# Fitting a nanobody to FeoA

How does a binder grip a surface where hydrophobic side chains lie among charged ones? Burying the first kind releases water, but burying the second is costly without a partner. The target here is FeoA, an Fe2+ transport system protein from Azospirillaceae. Structures and outcomes alike are computed, with each effect resting on a model's score for the interface and not on experiment.

Target: MKLSTLRRGQQARIHQINASDSLTRKLLEMGLEEGMDVTLLHEGPIARDPIAIRIAGDRVIALRRRDADAIHLSPLS

Starting nanobody: QVQLVESGGGLVQAGGSLRLSCAASGNISNLNIVGWYRQTPGSQRELVATIARLYGDYAGNTNYVDSVKGRFTISGDNAKNTVYLQMSSLKPEDTAVYYCNLYAFYYRRAEPPDYWGQGTQVTVSS

Computed backbone of the complex, before any changes:
């Protein structure tokens, strides 16, 4: 499933990032990597955009929903 | 703490233009969403447009409600910590008090706090 489909409070693991080189660089600079657990924390008031996620246990980052389409998740169990 | 001050409101004829400013001061998070809302007497505040500061800047991170698309443009200036609402083709129904709101994402907070300005009056005469 894609990160853009994660529901508020739902947790999953980043399986694959399939993005342009520029977006991949930005995600890595923010500390987002394959194999991390993510939790959806917040969705913006228009078009559920942007989204805020928790990664690495305590880091919060925000993404555009369309960029989150490039991030594929696997269930934790 | 974050403080927001709106400015740029006033009286304008229908078809005219105004630019509103929302200046933020204090400990402003690097990840935030600024929204413009408007309110008429007897009604709830209604959302107009949002801009998000993502990846260190405001570029391309805008959303609008349908009633203002093509007439209003939201933008941000990182150096001034200021968000603008450029309003064009104004109609009498755009008359309202305009408020800015900032949702701040801080490194160790699960719930983002939000902050509101005092509001600025926009009056569009026919």

Numbering is sequential along each chain, not by an antibody scheme. Substitutions are always in the binder, and each variant is compared with the template, the best design so far.

## Leu31 to Met

Problem: Leu31, in CDR1, rests against target Ile61. What does an unbranched side chain do here?

Solution: The variant is predicted to bind more tightly and becomes the template. Met31 reaches target Ile61 and Ala62, probably through its length and flexibility. Binder Phe105 also gains target Ala62, and binder Tyr107 forms a backbone hydrogen bond with target Val60.

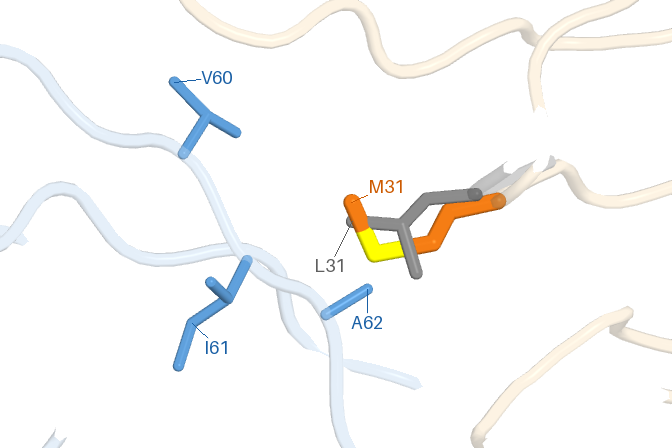
Leu31 to Met beside target Val60, Ile61 and Ala62, with the old side chain gray, the new orange and target residues blue. In every panel, a dashed line is a polar contact in that particular model; the discussion ignores those that don't recur across predictions.

## Thr50 to Asn

Problem: Thr50, in CDR2, lies against target Pro45 and Ile46. How does an amide compare?

Solution: It is expected to hurt, and the template stays. The model finds no reliable placement. Asparagine lacks threonine's methyl group, which plausibly suits this nonpolar loop.

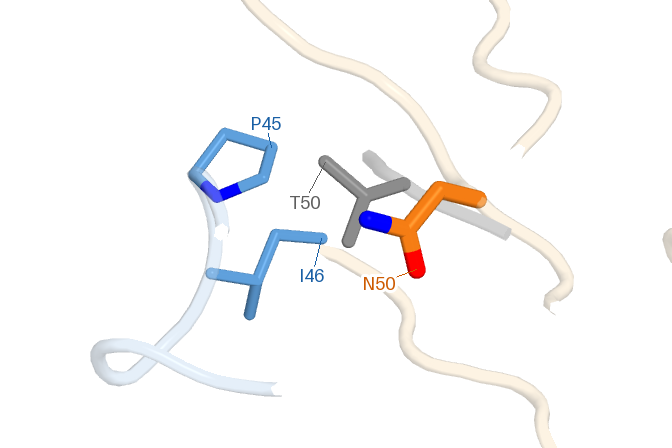
Thr50 to Asn near target Pro45 and Ile46.

## Leu54 to Ile, Tyr103 to Leu, Arg108 to Ser

Problem: Leu54, in CDR2, touches target Pro50, Ala62, Leu63 and Arg64. In CDR3, Tyr103 meets target His42 and Arg108 forms a salt bridge with target Asp58. What happens when all three change?

Solution: The set is predicted to be tolerated, without gain, and is not kept. Ile54 loses only Pro50, Leu103 retains His42, and Ser108 has no steady partner. The salt bridge appears dispensable.

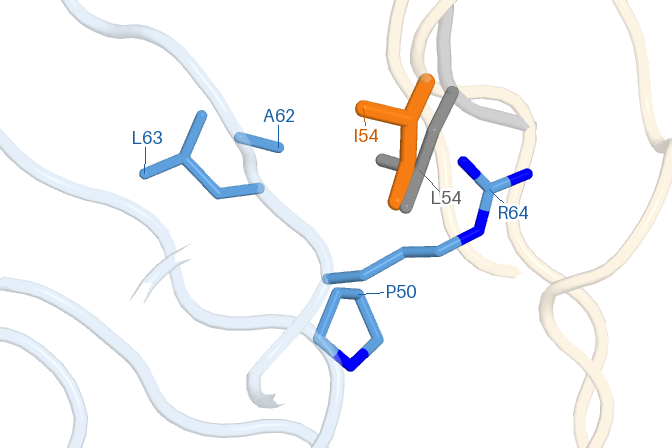
Leu54 to Ile beside target Pro50, Ala62, Leu63 and Arg64.

## Ile33 to Leu, Tyr107 to Leu, Arg108 to Glu

Problem: Ile33, in CDR1, touches target Pro50. Tyr107 meets target Arg59 and Val60, while Arg108 pairs with target Asp58. What follows from two leucines and a reversed charge?

Solution: This is expected to be a stronger binder and becomes the template. Leu33 keeps Pro50, Leu107 has no steady contact, and Glu108 only grazes target Asp58 and Val60. Binder Tyr103 gains a hydrogen bond to target His42 and binder Phe105 reaches Pro50, though no substitution can be credited alone.

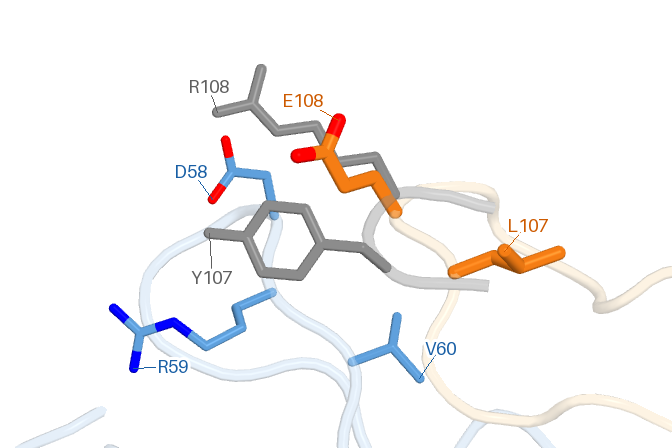
Arg108 to Glu and Tyr107 to Leu near target Asp58, Arg59 and Val60.

## Tyr55 to Pro

Problem: Tyr55, in CDR2, lies against the target's helical Lys26 and Met30 and hydrogen-bonds to its Asp67. What does proline do here?

Solution: The variant is predicted to bind far more weakly and is dropped. No dependable complex emerges. Proline offers neither the aromatic face nor the hydroxyl, and may distort the loop.

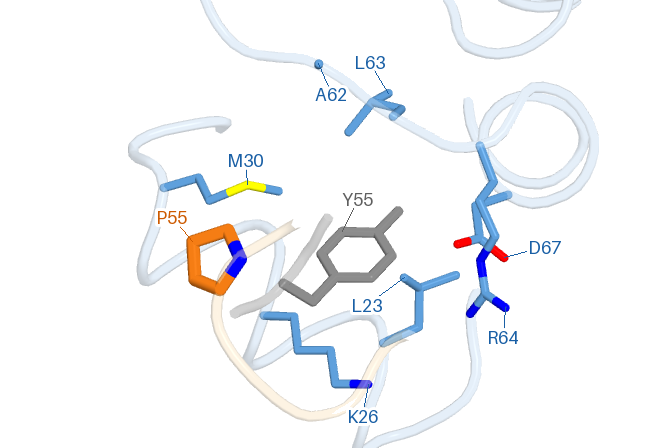
Tyr55 to Pro, overlaid on the template's pose, near target Lys26, Met30 and Asp67.

## Leu33 to Phe, Leu54 to Glu, Tyr55 to Trp

Problem: Leu33 touches target Pro50, Leu54 meets target Ala62, Leu63 and Arg64, and Tyr55 bonds to target Asp67. How do larger rings and an acid fare?

Solution: They are predicted to be severely damaging, so the template stands. The binder's position becomes uncertain. Crowding, a buried charge or the missing hydroxyl could each be responsible.

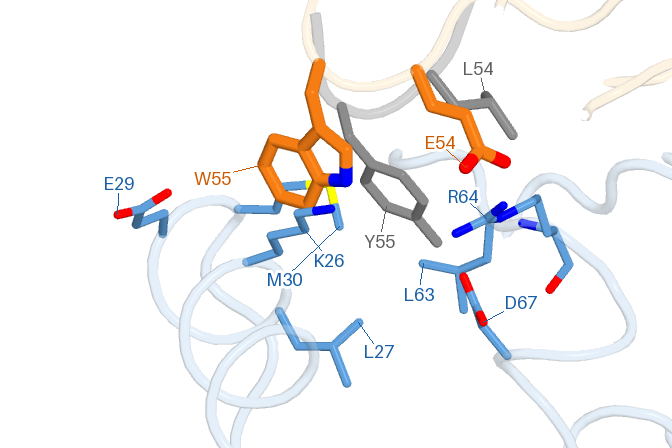
Tyr55 to Trp and Leu54 to Glu, overlaid on the template's pose, near target Met30, Leu63, Arg64 and Asp67.

## Tyr106 to Leu

Problem: Tyr106, in CDR3, only brushes target Val60. What does a smaller hydrophobe do?

Solution: It is expected to help and is carried forward. Leu106 also just brushes Val60, and binder Tyr103 loses its hydrogen bond to target His42. These contacts do not explain the gain.

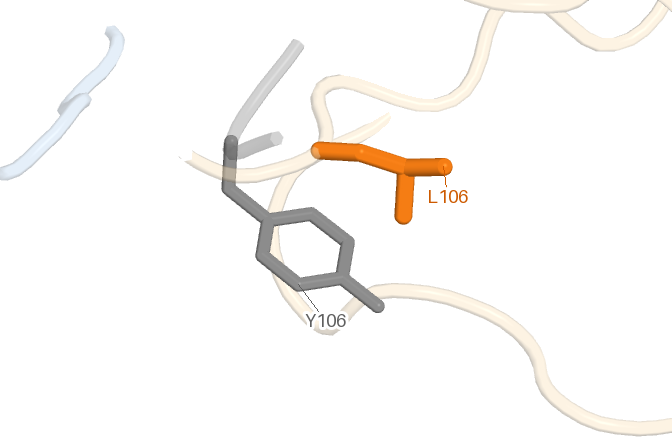
Tyr106 to Leu, with no target residue close enough to draw.

## Tyr103 to Gln, Leu107 to Asp

Problem: Tyr103 now has no steady partner, and Leu107 skims target Val60. What if both become more polar?

Solution: Superior by the score, this variant becomes the template. Gln103 remains unengaged, while Asp107 makes a backbone hydrogen bond to target His42. Polar groups may suit these lightly buried positions, but their effects cannot be separated.

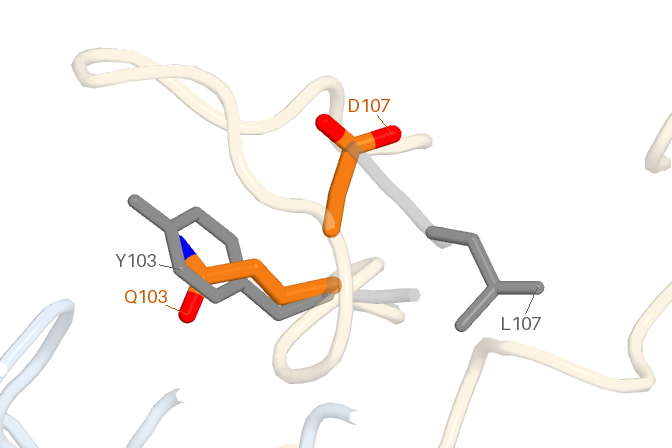
Leu107 to Asp and Tyr103 to Gln, with no target residue close enough to draw.

## Ala52 to Glu, Phe105 to Asp, Leu106 to Ser

Problem: Binder Ala52, in CDR2, touches target Pro50. Phe105 now covers a broad target patch including His42, Pro50, Ala52 and Ala62, and Leu106 lies along target Val60, Ile61 and Ala62. How do polar replacements compare?

Solution: The variant is expected to be a much weaker binder and is discarded. The model cannot settle on a pose. Together, the substitutions probably force water-loving groups against a largely nonpolar surface.

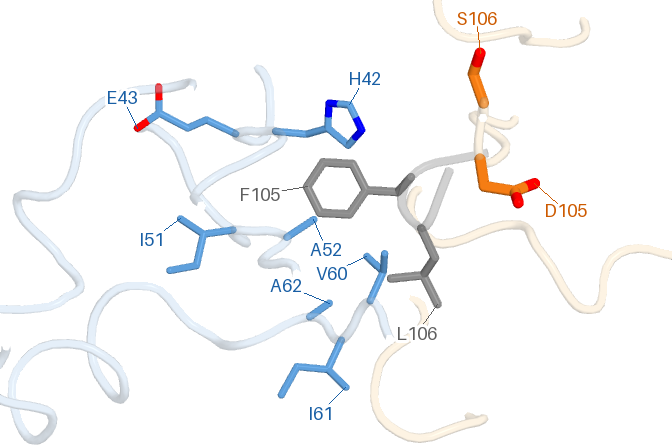
Phe105 to Asp and Leu106 to Ser, overlaid on the template's pose, near target His42, Ala52, Val60 and Ala62.

## Leu54 to Lys, Arg109 to Lys

Problem: Leu54 sits against target Pro50, Ala62, Leu63 and Arg64, while Arg109, in CDR3, makes a backbone hydrogen bond to target His42. What do two lysines do?

Solution: They are expected to hurt badly and are not kept. The predicted arrangement is unreliable. Lys54 is the likelier cause, since it brings positive charge to a hydrophobic site beside target Arg64.

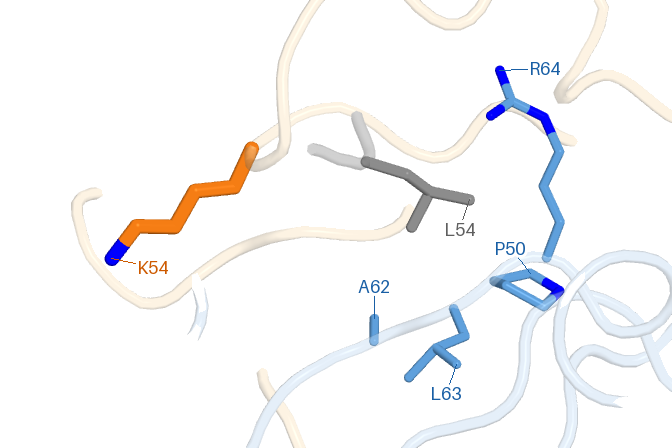
Leu54 to Lys, overlaid on the template's pose, beside target Pro50, Ala62, Leu63 and Arg64.

## Leu33 to Ile

Problem: Leu33 lightly touches target Gly44, Pro45 and Pro50. Does the position of its branch matter?

Solution: The variant is inferior by the score, so leucine stays. Ile33 contacts Pro50, but binder Phe105 loses target Gly44. Branching nearer the backbone may disturb neighboring side chains.

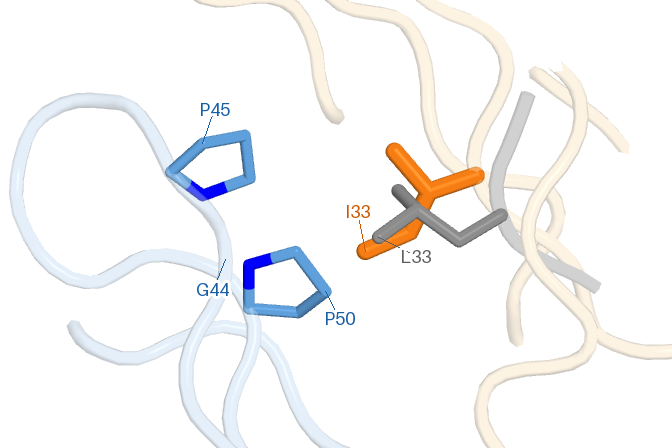
Leu33 to Ile near target Gly44, Pro45 and Pro50.

## Tyr55 to Gly, Leu106 to Tyr, Arg109 to Gly

Problem: Tyr55 spans target Lys26, Met30, Leu63, Arg64 and Asp67. Leu106 follows target Val60 to Ala62, and Arg109 bonds to target His42. What comes of two glycines and a restored tyrosine?

Solution: Binding is predicted to be far weaker, and the template is unchanged. No convincing pose remains. Losing Tyr55 is the leading suspect, given the earlier proline result.

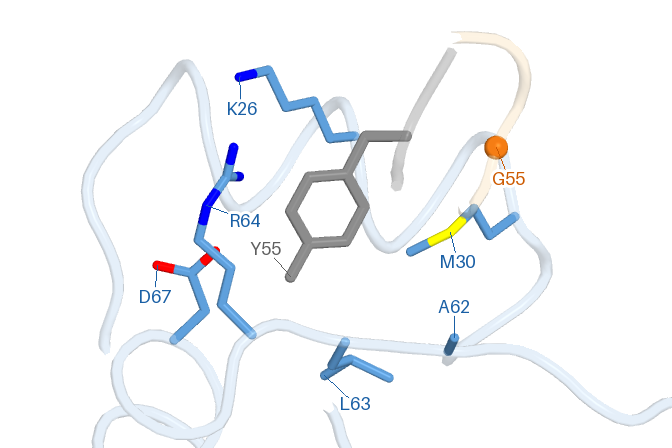
Tyr55 to Gly, overlaid on the template's pose, near target Lys26, Met30, Arg64 and Asp67.

## Leu54 to Met, Leu106 to Tyr, Glu108 to Arg

Problem: Binder Leu54 contacts target Pro50 and Ala62 to Arg64, Leu106 contacts target Val60 to Ala62, and Glu108 now forms a salt bridge with target Arg54. How does this combination fare?

Solution: It is predicted to be damaging and is set aside. Met54 loses Pro50, Tyr106 merely grazes Val60, and Arg108 meets target Asp58 with a backbone hydrogen bond. Binder Phe105 loses target Glu43, Gly44 and Pro50. No single cause is isolated.

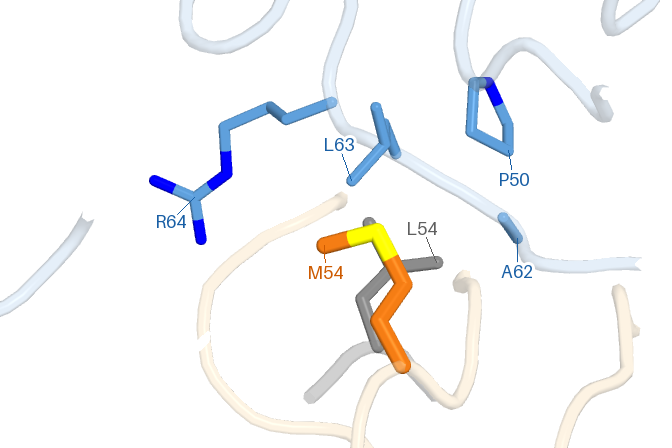
Leu54 to Met beside target Pro50, Ala62, Leu63 and Arg64.

## Thr50 to Ser

Problem: Thr50 still leans on target Pro45 and Ile46. What is one methyl group worth?

Solution: This is expected to be a far weaker binder, so threonine stays. Ser50 loses Pro45 and scarcely reaches Ile46. As with asparagine, the missing methyl is the likely reason.

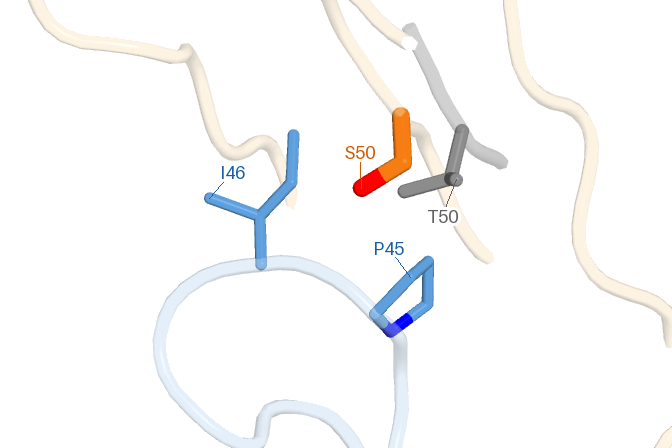
Thr50 to Ser near target Pro45 and Ile46.

## Arg109 to Phe

Problem: Arg109 makes a backbone hydrogen bond to target His42. What does an aromatic side chain change?

Solution: It is expected to hurt and is not adopted. Phe109 finds no steady partner, and binder Phe105 loses target His42, Glu43 and Gly44, suggesting that CDR3 shifts.

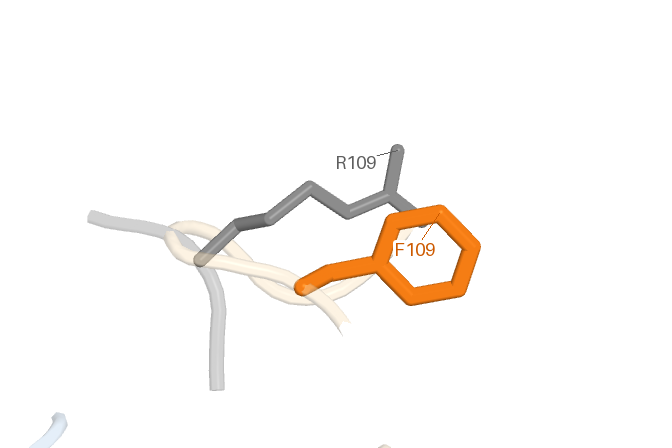
Arg109 to Phe, with no target residue close enough to draw.

## Leu106 to Tyr, Glu108 to Arg, Pro113 to Ile

Problem: Leu106 lines target Val60 to Ala62, Glu108 pairs with target Arg54, and Pro113, in CDR3, has no steady contact. What happens when these change together?

Solution: The set is predicted to be advantageous and becomes the template. Tyr106 grazes Val60, Arg108 meets target Asp58, and binder Asp107 gains target Arg59. Ile113 has no steady contact. Two of these substitutions scored worse alongside Met54, so keeping binder Leu54, a loop adjustment from Ile113, or both may explain the difference.

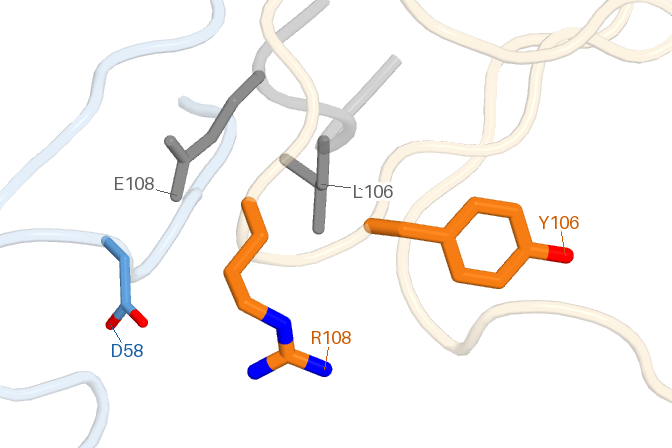
Glu108 to Arg and Leu106 to Tyr near target Asp58.

## What FeoA asks of a binder

This last template is the best overall, predicted to bind far more tightly than the start, with a confidently modelled interface. It differs by Met31, Leu33, Gln103, Asp107 and Ile113.

Final design: QVQLVESGGGLVQAGGSLRLSCAASGNISNMNLVGWYRQTPGSQRELVATIARLYGDYAGNTNYVDSVKGRFTISGDNAKNTVYLQMSSLKPEDTAVYYCNLQAFYDRRAEPIDYWGQGTQVTVSS

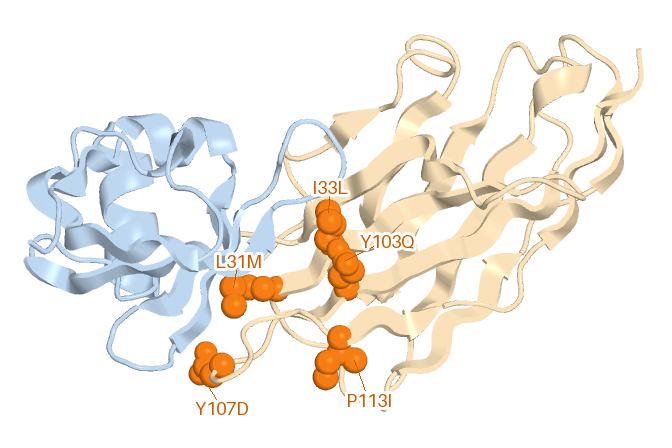
The final complex, with the target pale blue, the binder pale orange and side chains that differ from the start as orange spheres.

The predictions favor a hydrophobic center. Binder Met31 covers target Ile61 and Ala62, binder Leu33 and Ala52 meet target Pro50, and binder Leu54 spans target Pro50 to Arg64 by way of Ala62 and Leu63. Binder Phe105 sets a ring against target His42, Ala52 and Ala62. Binder Tyr55 combines a ring against target Lys26 and Met30 with a hydrogen bond to target Asp67. Threonine is preferred at binder position 50, although it shows no steady contact in the final model.

At the rim, the predictions favor polar residues, with binder Asn61 and Asn63 bonding to target Asp49, and binder Asp107 and Arg108 engaging target Asp58 to Val60. They argue against replacing Tyr55, removing the methyl of Thr50, placing phenylalanine at binder position 109 or, judging from combined substitutions, introducing charge at binder positions 52, 54 and 105.